Tuning a nanobody against a Roseivivax marinus antitoxin

The target is the antitoxin Xre/MbcA/ParS-like toxin-binding domain-containing protein from Roseivivax marinus.

Target sequence: MTDHDDRASRLSPIQQRLLAAGRDSVRDLQAAYDALADLARTEPTLWSSVVGMLGDEHDARTWMLTPQMALDYRRPYDMLDDPKDRRELIDHITRISFGTYT

Starting nanobody, numbered sequentially along the chain: QVQLVESGGGSAQPGGSLRLSCAVSGSLGPPFSVGWFRQAPGKQRELVARIFSFINFINYADSVKGRFTISRDNGWNTVYLQSNSLKPEDSAVYYCNVRPINVELFRRTDYWGQGTQVTVSS

Backbone model:
Amino acid sequence: MTDHDDRASRLSPIQQRLLAAGRDSVRDLQAAYDALADLARTEPTLWSSVVGMLGDEHDARTWMLTPQMALDYRRPYDMLDDPKDRRELIDHITRISFGTYT
Amino acid sequence: QVQLVESGGGSAQPGGSLRLSCAVSGSLGPPFSVGWFRQAPGKQRELVARIFSFINFINYADSVKGRFTISRDNGWNTVYLQSNSLKPEDSAVYYCNVRPINVELFRRTDYWGQGTQVTVSS
Repeated sequence: MTDHDDRASRLSPIQQRLLAAGRDSVRDLQAAYDALADLARTEPTLWSSVVGMLGDEHDARTWMLTPQMALDYRRPYDMLDDPKDRRELIDHITRISFGTYT
Repeated sequence: QVQLVESGGGSAQPGGSLRLSCAVSGSLGPPFSVGWFRQAPGKQRELVARIFSFINFINYADSVKGRFTISRDNGWNTVYLQSNSLKPEDSAVYYCNVRPINVELFRRTDYWGQGTQVTVSS
């Protein structure tokens, strides 16, 4: 039984995508997975805002890891450590969320 | 209410192309997203691509990135999935999905089409 095939079937779609792309080693993929899993726990308000903006957690995870043209091609995930970047990200999410009407 | 009708499915050879269409009718207030999902026999339904009406973001499954392109007309009356470099692994029933998005998440419900079969010979 191959460990990669069995592991890939248990991973989320975003984790499977990272593994399949060969961009990161298995250790680096695990670190990204752990950080994304922790976001819902450690940043529940931010996470809820992203999920609400996009409609589900799968899209929210992919969005967090995808370079965004509106954010100068930064990944939202990479904006979380610096307080100024984090504030800019929160403002961006808020603008999108409250700029859309039913 | 919203109604979705997929078309453009069929048989293809490996390396071939198909263009799937999703005709969207009815009242759909913004914001929303439109997605293509697929389900092969014995497997769970999976996202292929999703496009959003209110932000410049497209979510592609890794398995189709670079080969499939989601697009739409200006009025969101039709959403397309251009499926190139087809592989036997792409064989599945493809479903169109519309997801209304707003602040009242508990009232949100997805709309689904009936599906269209794509078969890529092995």

All structures and binding effects here are computed, not measured.

1. Phe52Trp/Phe57Trp enlarges two aromatic residues in the nanobody's CDR2. Phe52 rests on target Leu54 and Asp59, and Phe57 on target Thr62, Trp63 and Thr66. The design ranks far worse, so the starting sequence remains the running best. No reliable pose emerges, perhaps because this interface cannot settle around two larger rings.

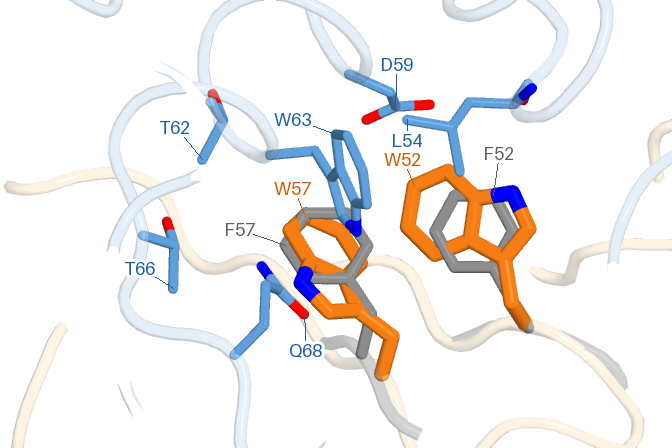
Phe52Trp/Phe57Trp near target Leu54, Asp59, Thr62 and Trp63, with old side chains gray, new ones orange and target residues blue. Here and below, any dashes link polar atoms that lie close in one sampled model; only those that persist from model to model count as bonds in the text.

2. Pro31Lys/Asn56Leu replaces a CDR1 proline lying against target Tyr101 and a CDR2 asparagine that grazes target Gln68 and Met69. Predicted binding is greatly improved, and this becomes the running best. Lys31 hydrogen-bonds to the backbone of target Ile96 and Ser97, Leu56 packs against target Met69, and nanobody Ile55 reaches target Leu54. Lysine plausibly suits the free carbonyls at a helix end, and leucine the greasy methionine, though their contributions cannot be separated.

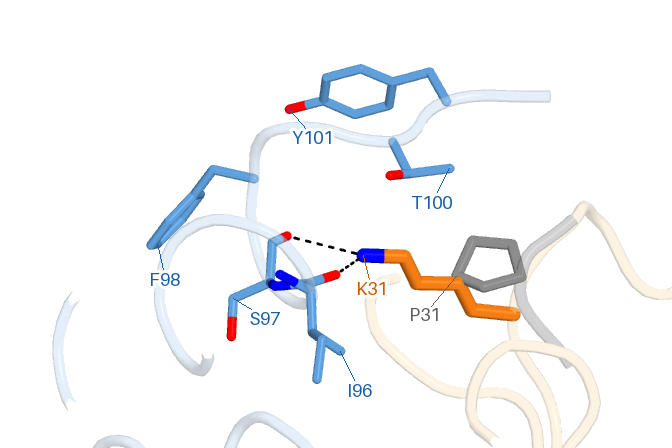
Pro31Lys beside target Ile96, Ser97 and Tyr101.

3. Phe52Trp/Phe57Trp is applied to design 2, where Phe52 touches target Leu54 and Asp59, and Phe57 touches target Leu54, Thr62, Trp63 and Thr66. The pair is computed to be favorable and joins the running best. Trp52 keeps its packing and adds a hydrogen bond to the target's Leu54 backbone, which phenylalanine cannot make. Trp57 trades target Thr66 for Gln68. Nanobody Val103 and Glu104 gain contacts with target Ser97 and Phe98, while Ile55 leaves target Leu54. The contrast with design 1 suggests that the tryptophans need Lys31, Leu56 or both to anchor the pose.

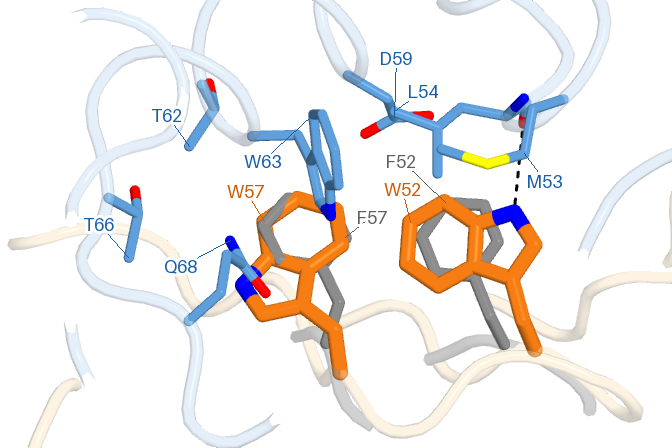
Phe52Trp/Phe57Trp with target Leu54, Asp59, Trp63 and Gln68.

4. Lys31Arg/Ser53Glu changes the lysine bonded to the target's Ile96 and Ser97 backbone, plus a CDR2 serine with no lasting contact. This ranks far worse than design 3, which stays the running best. Arg31 lies against target Tyr101 without those hydrogen bonds, and Glu53 finds no partner. Positive charge alone is apparently not enough at position 31, though the glutamate may also cost something.

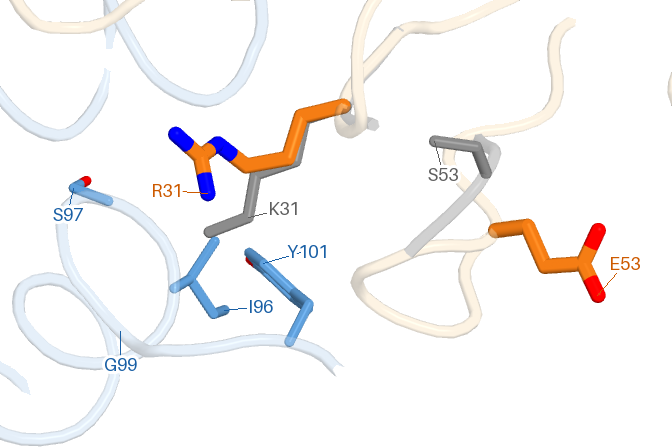
Lys31Arg/Ser53Glu with target Ile96, Ser97 and Tyr101.

5. Ser53Ala/Asn59Met alters that same serine and an asparagine that hydrogen-bonds to target Asp59 and touches target Thr62. The pair is predicted to be very harmful and is dropped. The complex has no dependable pose. Methionine cannot replace the hydrogen bond, but either mutation could be responsible.

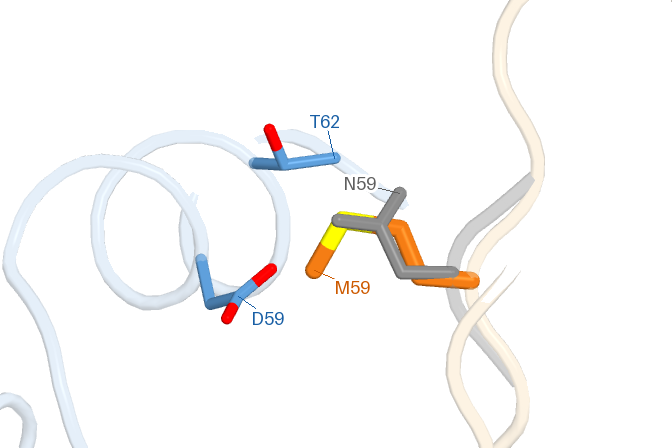
Asn59Met near target Asp59 and Thr62.

6. In Lys31Ile/Glu104Tyr, the old residues are the backbone-binding lysine and a CDR3 glutamate resting on target Phe98. Predicted binding is sharply reduced, and no convincing pose is found. Isoleucine has no side-chain donor for the target's carbonyls, a likely cost, though the bulky tyrosine may contribute.

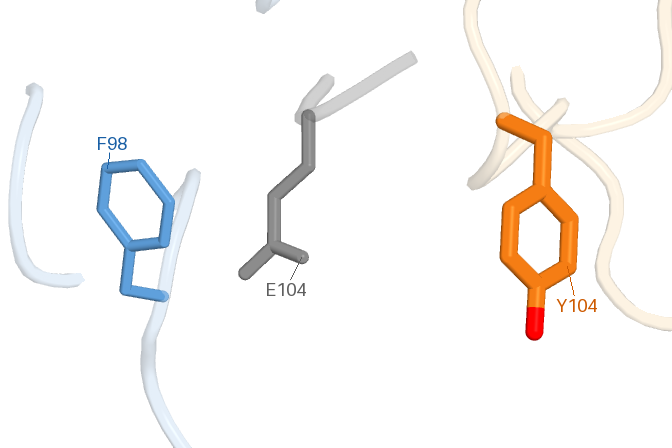
Glu104Tyr beside target Phe98.

7. Asn59Leu/Glu104Ile makes two polar residues hydrophobic: Asn59, which meets target Asp59 and Thr62, and Glu104, which meets target Phe98. Predicted binding is essentially unchanged, and design 3 is kept. Leu59 packs against both of the asparagine's partners without a hydrogen bond, and Ile104 stays on target Phe98. Either that bond matters little or hydrophobic packing makes up for it.

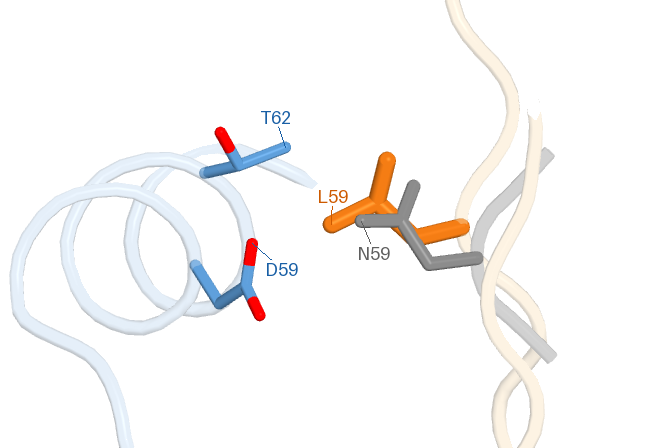
Asn59Leu with target Asp59 and Thr62.

8. Ile55Thr/Asn59Glu changes an isoleucine nestled against target Met53 and Ile96, along with the asparagine bonded to target Asp59. The design ranks far worse and has no trustworthy pose. Threonine offers less hydrophobic surface, and glutamate would put a negative charge beside an aspartate, so both are plausible culprits.

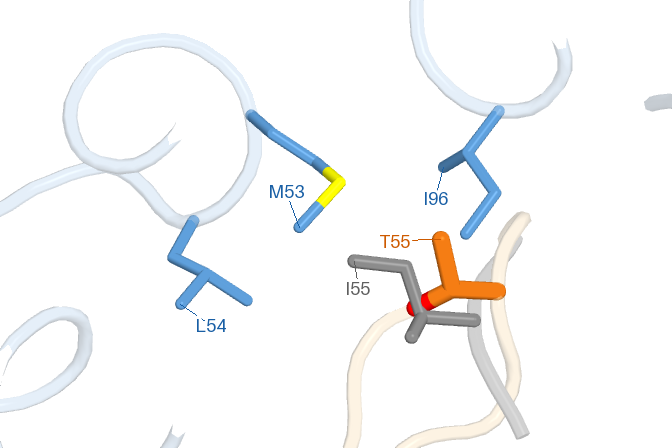
Ile55Thr near target Met53, Leu54 and Ile96.

9. Trp52Phe/Val103Leu reverts the tryptophan bonded to the target's Leu54 backbone and lengthens a CDR3 valine touching target Gly52, Ser97 and Phe98. The result is computed to be strongly unfavorable. Phe52 keeps the packing but loses the hydrogen bond, and neither Leu103 nor nanobody Glu104 reaches target Phe98. This fits a role for the tryptophan's ring NH, without isolating it.

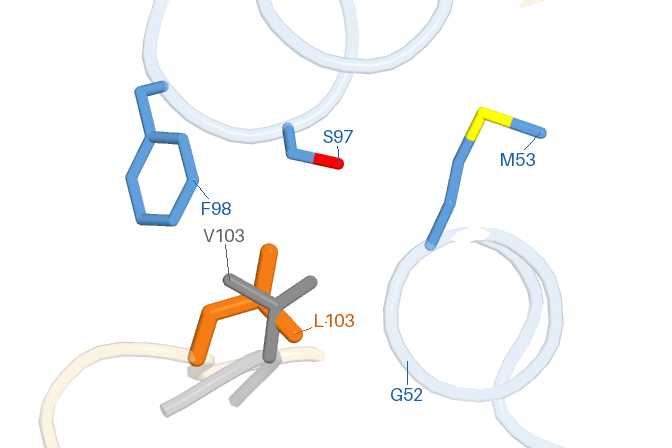
Val103Leu with target Gly52, Ser97 and Phe98.

10. Ser53Arg/Phe106Trp enlarges two residues, in CDR2 and CDR3, that have no steady contact with the target. It ranks worse and is set aside. Neither new side chain engages the target. Nanobody Arg99 gains a salt bridge to target Asp59 but loses its bond to the target's Gly55 backbone, while Val103 and Glu104 lose target Gly52 and Phe98, respectively. The effect probably travels through the shape of the loops.

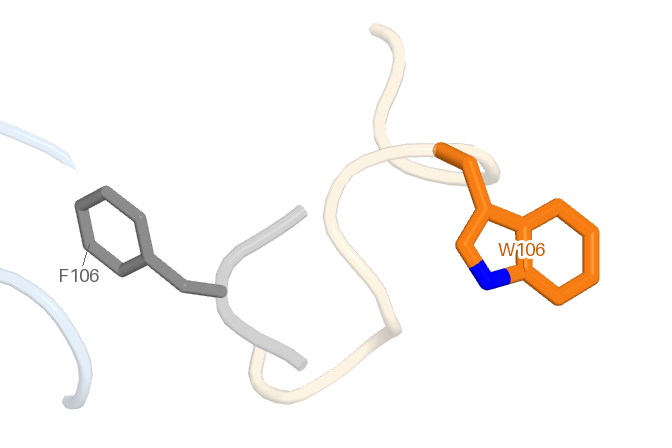
Phe106Trp, with no target residue close enough to draw.

11. Arg50Leu/Phe54Trp acts on two CDR2 residues: Arg50, salt-bridged to target Asp59, and Phe54, lying against target Ile96 and Tyr101. Predicted binding is much reduced, with no credible pose. Leucine cannot pair with the aspartate, and the larger ring may also crowd its site.

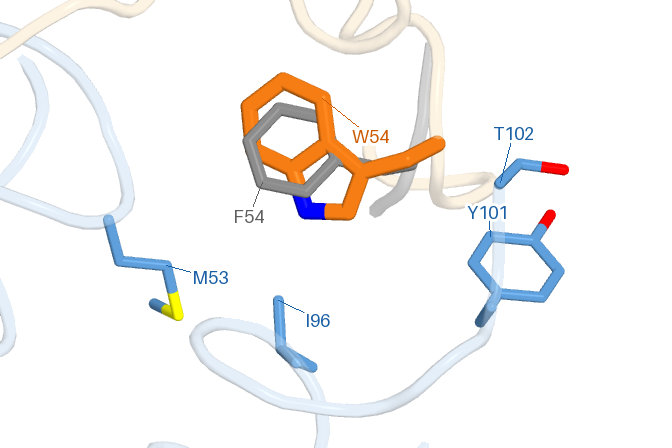
Phe54Trp near target Met53, Ile96 and Tyr101.

12. Arg50Ile/Phe106Leu swaps the arginine paired with target Asp59 and a phenylalanine that stays clear of the target. This is predicted to be very harmful, and the pose is uncertain. With the second mutation away from the interface, the missing salt bridge is the simpler explanation.

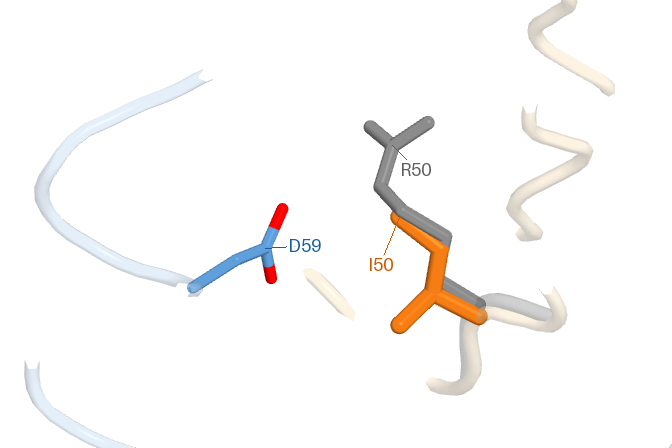
Arg50Ile beside target Asp59.

13. Ser53Phe/Val103Tyr puts aromatic rings in place of the noncontacting serine and the valine on target Gly52, Ser97 and Phe98. The design ranks far worse. Phe53 makes no steady contact, Tyr103 keeps only target Gly52 and Ser97, and the pose shifts. Nanobody Ile101 picks up target Met53, but Asn59 loses target Thr62 and Glu104 loses target Phe98. As in design 9, position 103 may lack room for a larger residue.

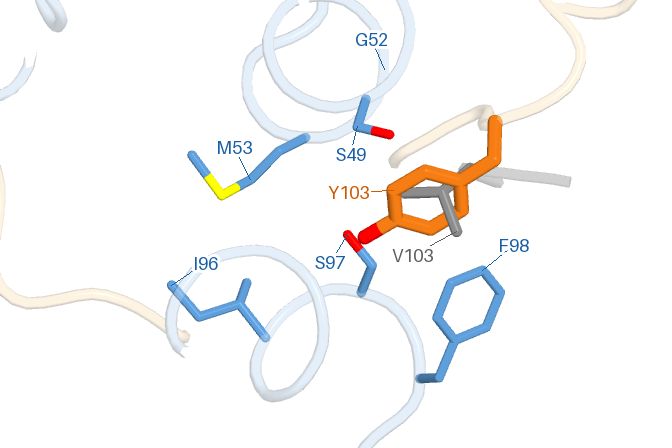
Val103Tyr with target Gly52, Met53, Ser97 and Phe98.

14. Ser53Phe/Phe54Leu moves an aromatic ring one place along CDR2, from a position touching target Ile96 and Tyr101 to one touching nothing on the target. The move is computed to be highly unfavorable. Neither new residue holds a contact, and nanobody Val103 loses all three target partners. Leucine may be too small to stand in for Phe54, or Phe53 may distort the loop.

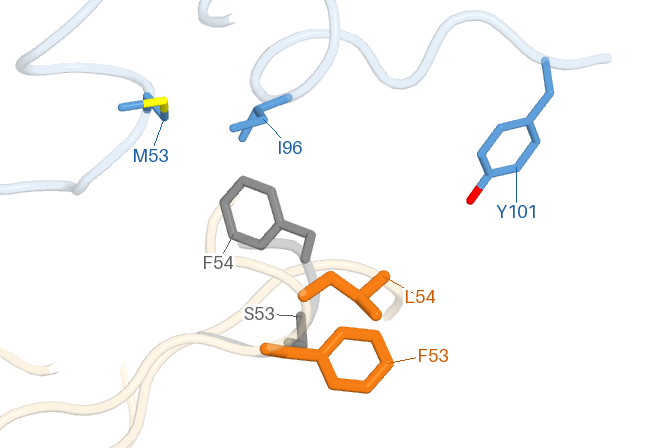
Ser53Phe/Phe54Leu near target Met53, Ile96 and Tyr101.

15. Trp52His/Trp57Val shrinks both tryptophans, which together cover target Leu54, Asp59, Thr62, Trp63 and Gln68. Predicted binding is greatly reduced, and no clear pose remains. Histidine can still donate a hydrogen bond, but the pair probably gives up too much reach and packing surface.

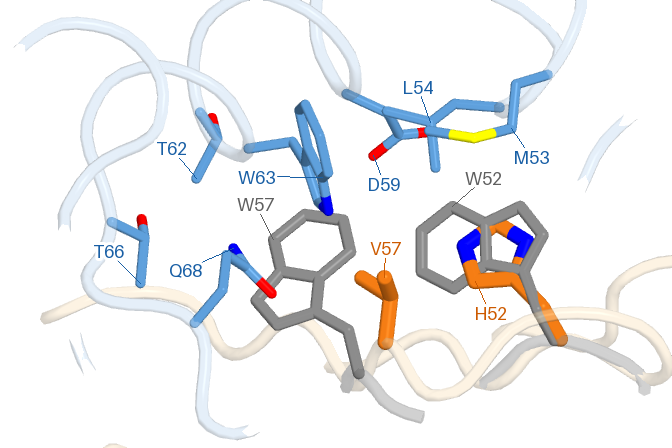
Trp52His/Trp57Val with target Leu54, Asp59, Thr62 and Trp63.

16. Trp57Met/Arg99Tyr changes the tryptophan on target Leu54, Thr62, Trp63 and Gln68, and a CDR3 arginine that bonds to the target's Gly55 backbone and salt-bridges to its Asp56. It ranks far worse. Met57 misses target Gln68, and Tyr99 bonds to the target's Gly52 backbone instead. The pose shifts: nanobody Arg50 reaches target Asp56 and Asn59 reaches target His58, but Lys31 loses target Ser97, Ile55 loses target Ile96 and Val103 loses target Gly52. The new contacts apparently do not repay those losses.

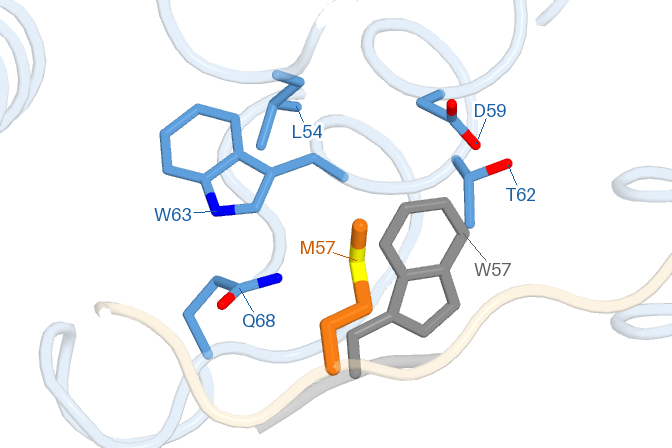
Trp57Met with target Leu54, Thr62, Trp63 and Gln68.

17. Arg50Phe/Ser53Thr replaces the arginine that pairs with target Asp59 and adds a methyl group to the noncontacting serine. The combination is predicted to be very harmful and yields no reliable pose. Leucine, isoleucine and phenylalanine at position 50 all share this result despite different partner mutations, which points to the lost charge.

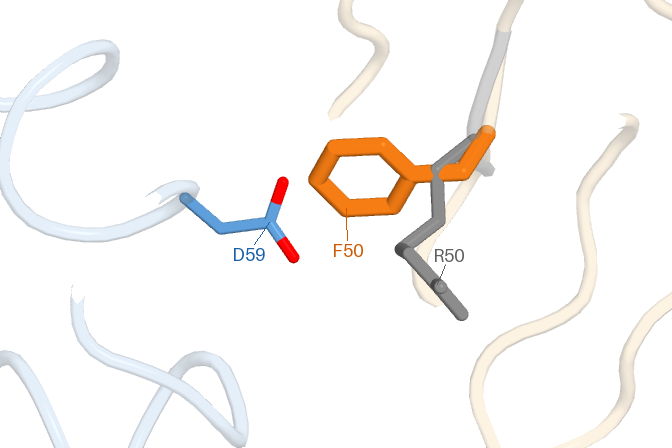
Arg50Phe beside target Asp59.

18. Trp52Asn/Phe54Ile removes two rings, one on target Leu54 and Asp59, the other on target Ile96 and Tyr101. The design ranks far worse, without a well-defined pose, and design 3 remains the running best. The smaller side chains probably leave hydrophobic target surface poorly covered.

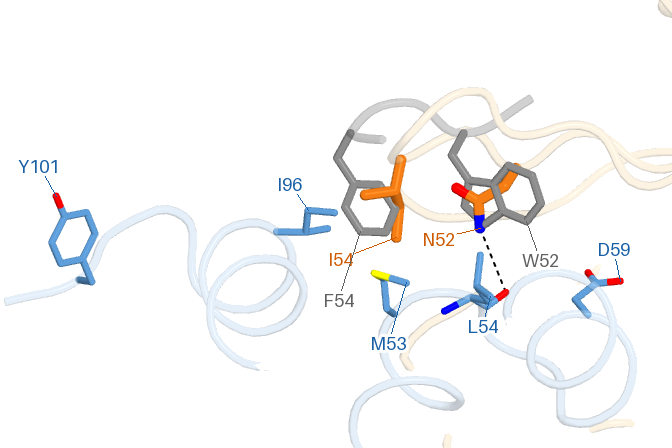
Trp52Asn/Phe54Ile near target Leu54, Asp59, Ile96 and Tyr101.

19. Gly29Phe/Ser53Asn changes a CDR1 glycine and the CDR2 serine, neither in steady contact with the target. Predicted binding is improved, making this the running best. The new residues also stay off the target, while nanobody Val103 loses target Gly52 and Glu104 loses target Phe98. The contacts do not explain the gain, though an effect on loop shape is possible.

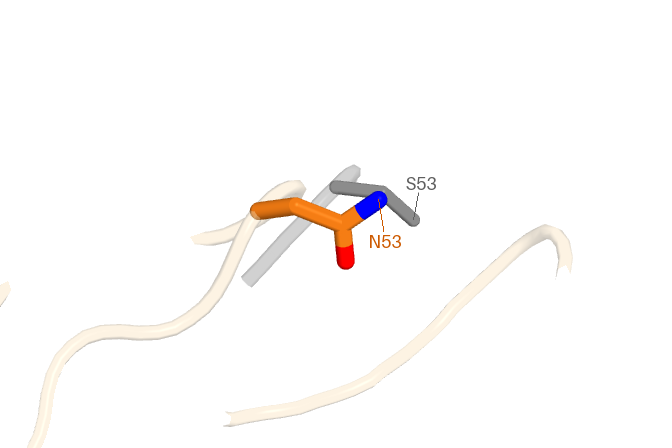
Ser53Asn, with no target residue close enough to draw.

Design 19 is the best overall. It carries Gly29Phe/Pro31Lys/Phe52Trp/Ser53Asn/Asn56Leu/Phe57Trp, ranks far better than the start and has a confidently predicted interface, which includes a salt bridge from nanobody framework residue Asp62 to target Arg17.

Final sequence: QVQLVESGGGSAQPGGSLRLSCAVSGSLFPKFSVGWFRQAPGKQRELVARIWNFILWINYADSVKGRFTISRDNGWNTVYLQSNSLKPEDSAVYYCNVRPINVELFRRTDYWGQGTQVTVSS

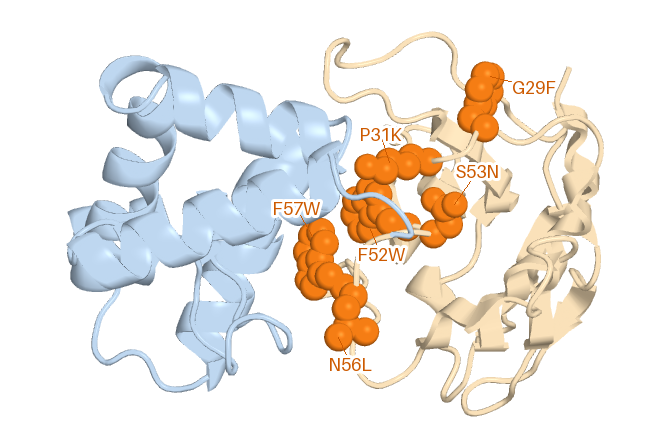
The final complex, with the target pale blue, the nanobody pale orange and side chains that differ from the start as orange spheres.

For this target, the predictions favor a hydrophobic CDR2 flanked by positive charges. Trp52 and Trp57 cover the target surface around Leu54, Thr62 and Trp63, with Trp52 also bonding to the backbone. Phe54 and Ile55 meet target Ile96, and Leu56 meets target Met69. Around them, nanobody Arg50 and Arg99 pair with target Asp59 and Asp56, and Lys31 binds the target backbone at Ile96 and Ser97. The tryptophans help only once Lys31 and Leu56 are present. Nanobody positions 59 and 104 tolerate leucine and isoleucine together, and Phe29 with Asn53 is favored for reasons that remain unclear.

The predictions argue against replacing Lys31 or either arginine, shrinking the CDR2 aromatics, enlarging Val103, or placing an acid next to target Asp59. Because every mutation came with a partner, these are patterns across designs, and the firmest is the preference for arginine at nanobody position 50.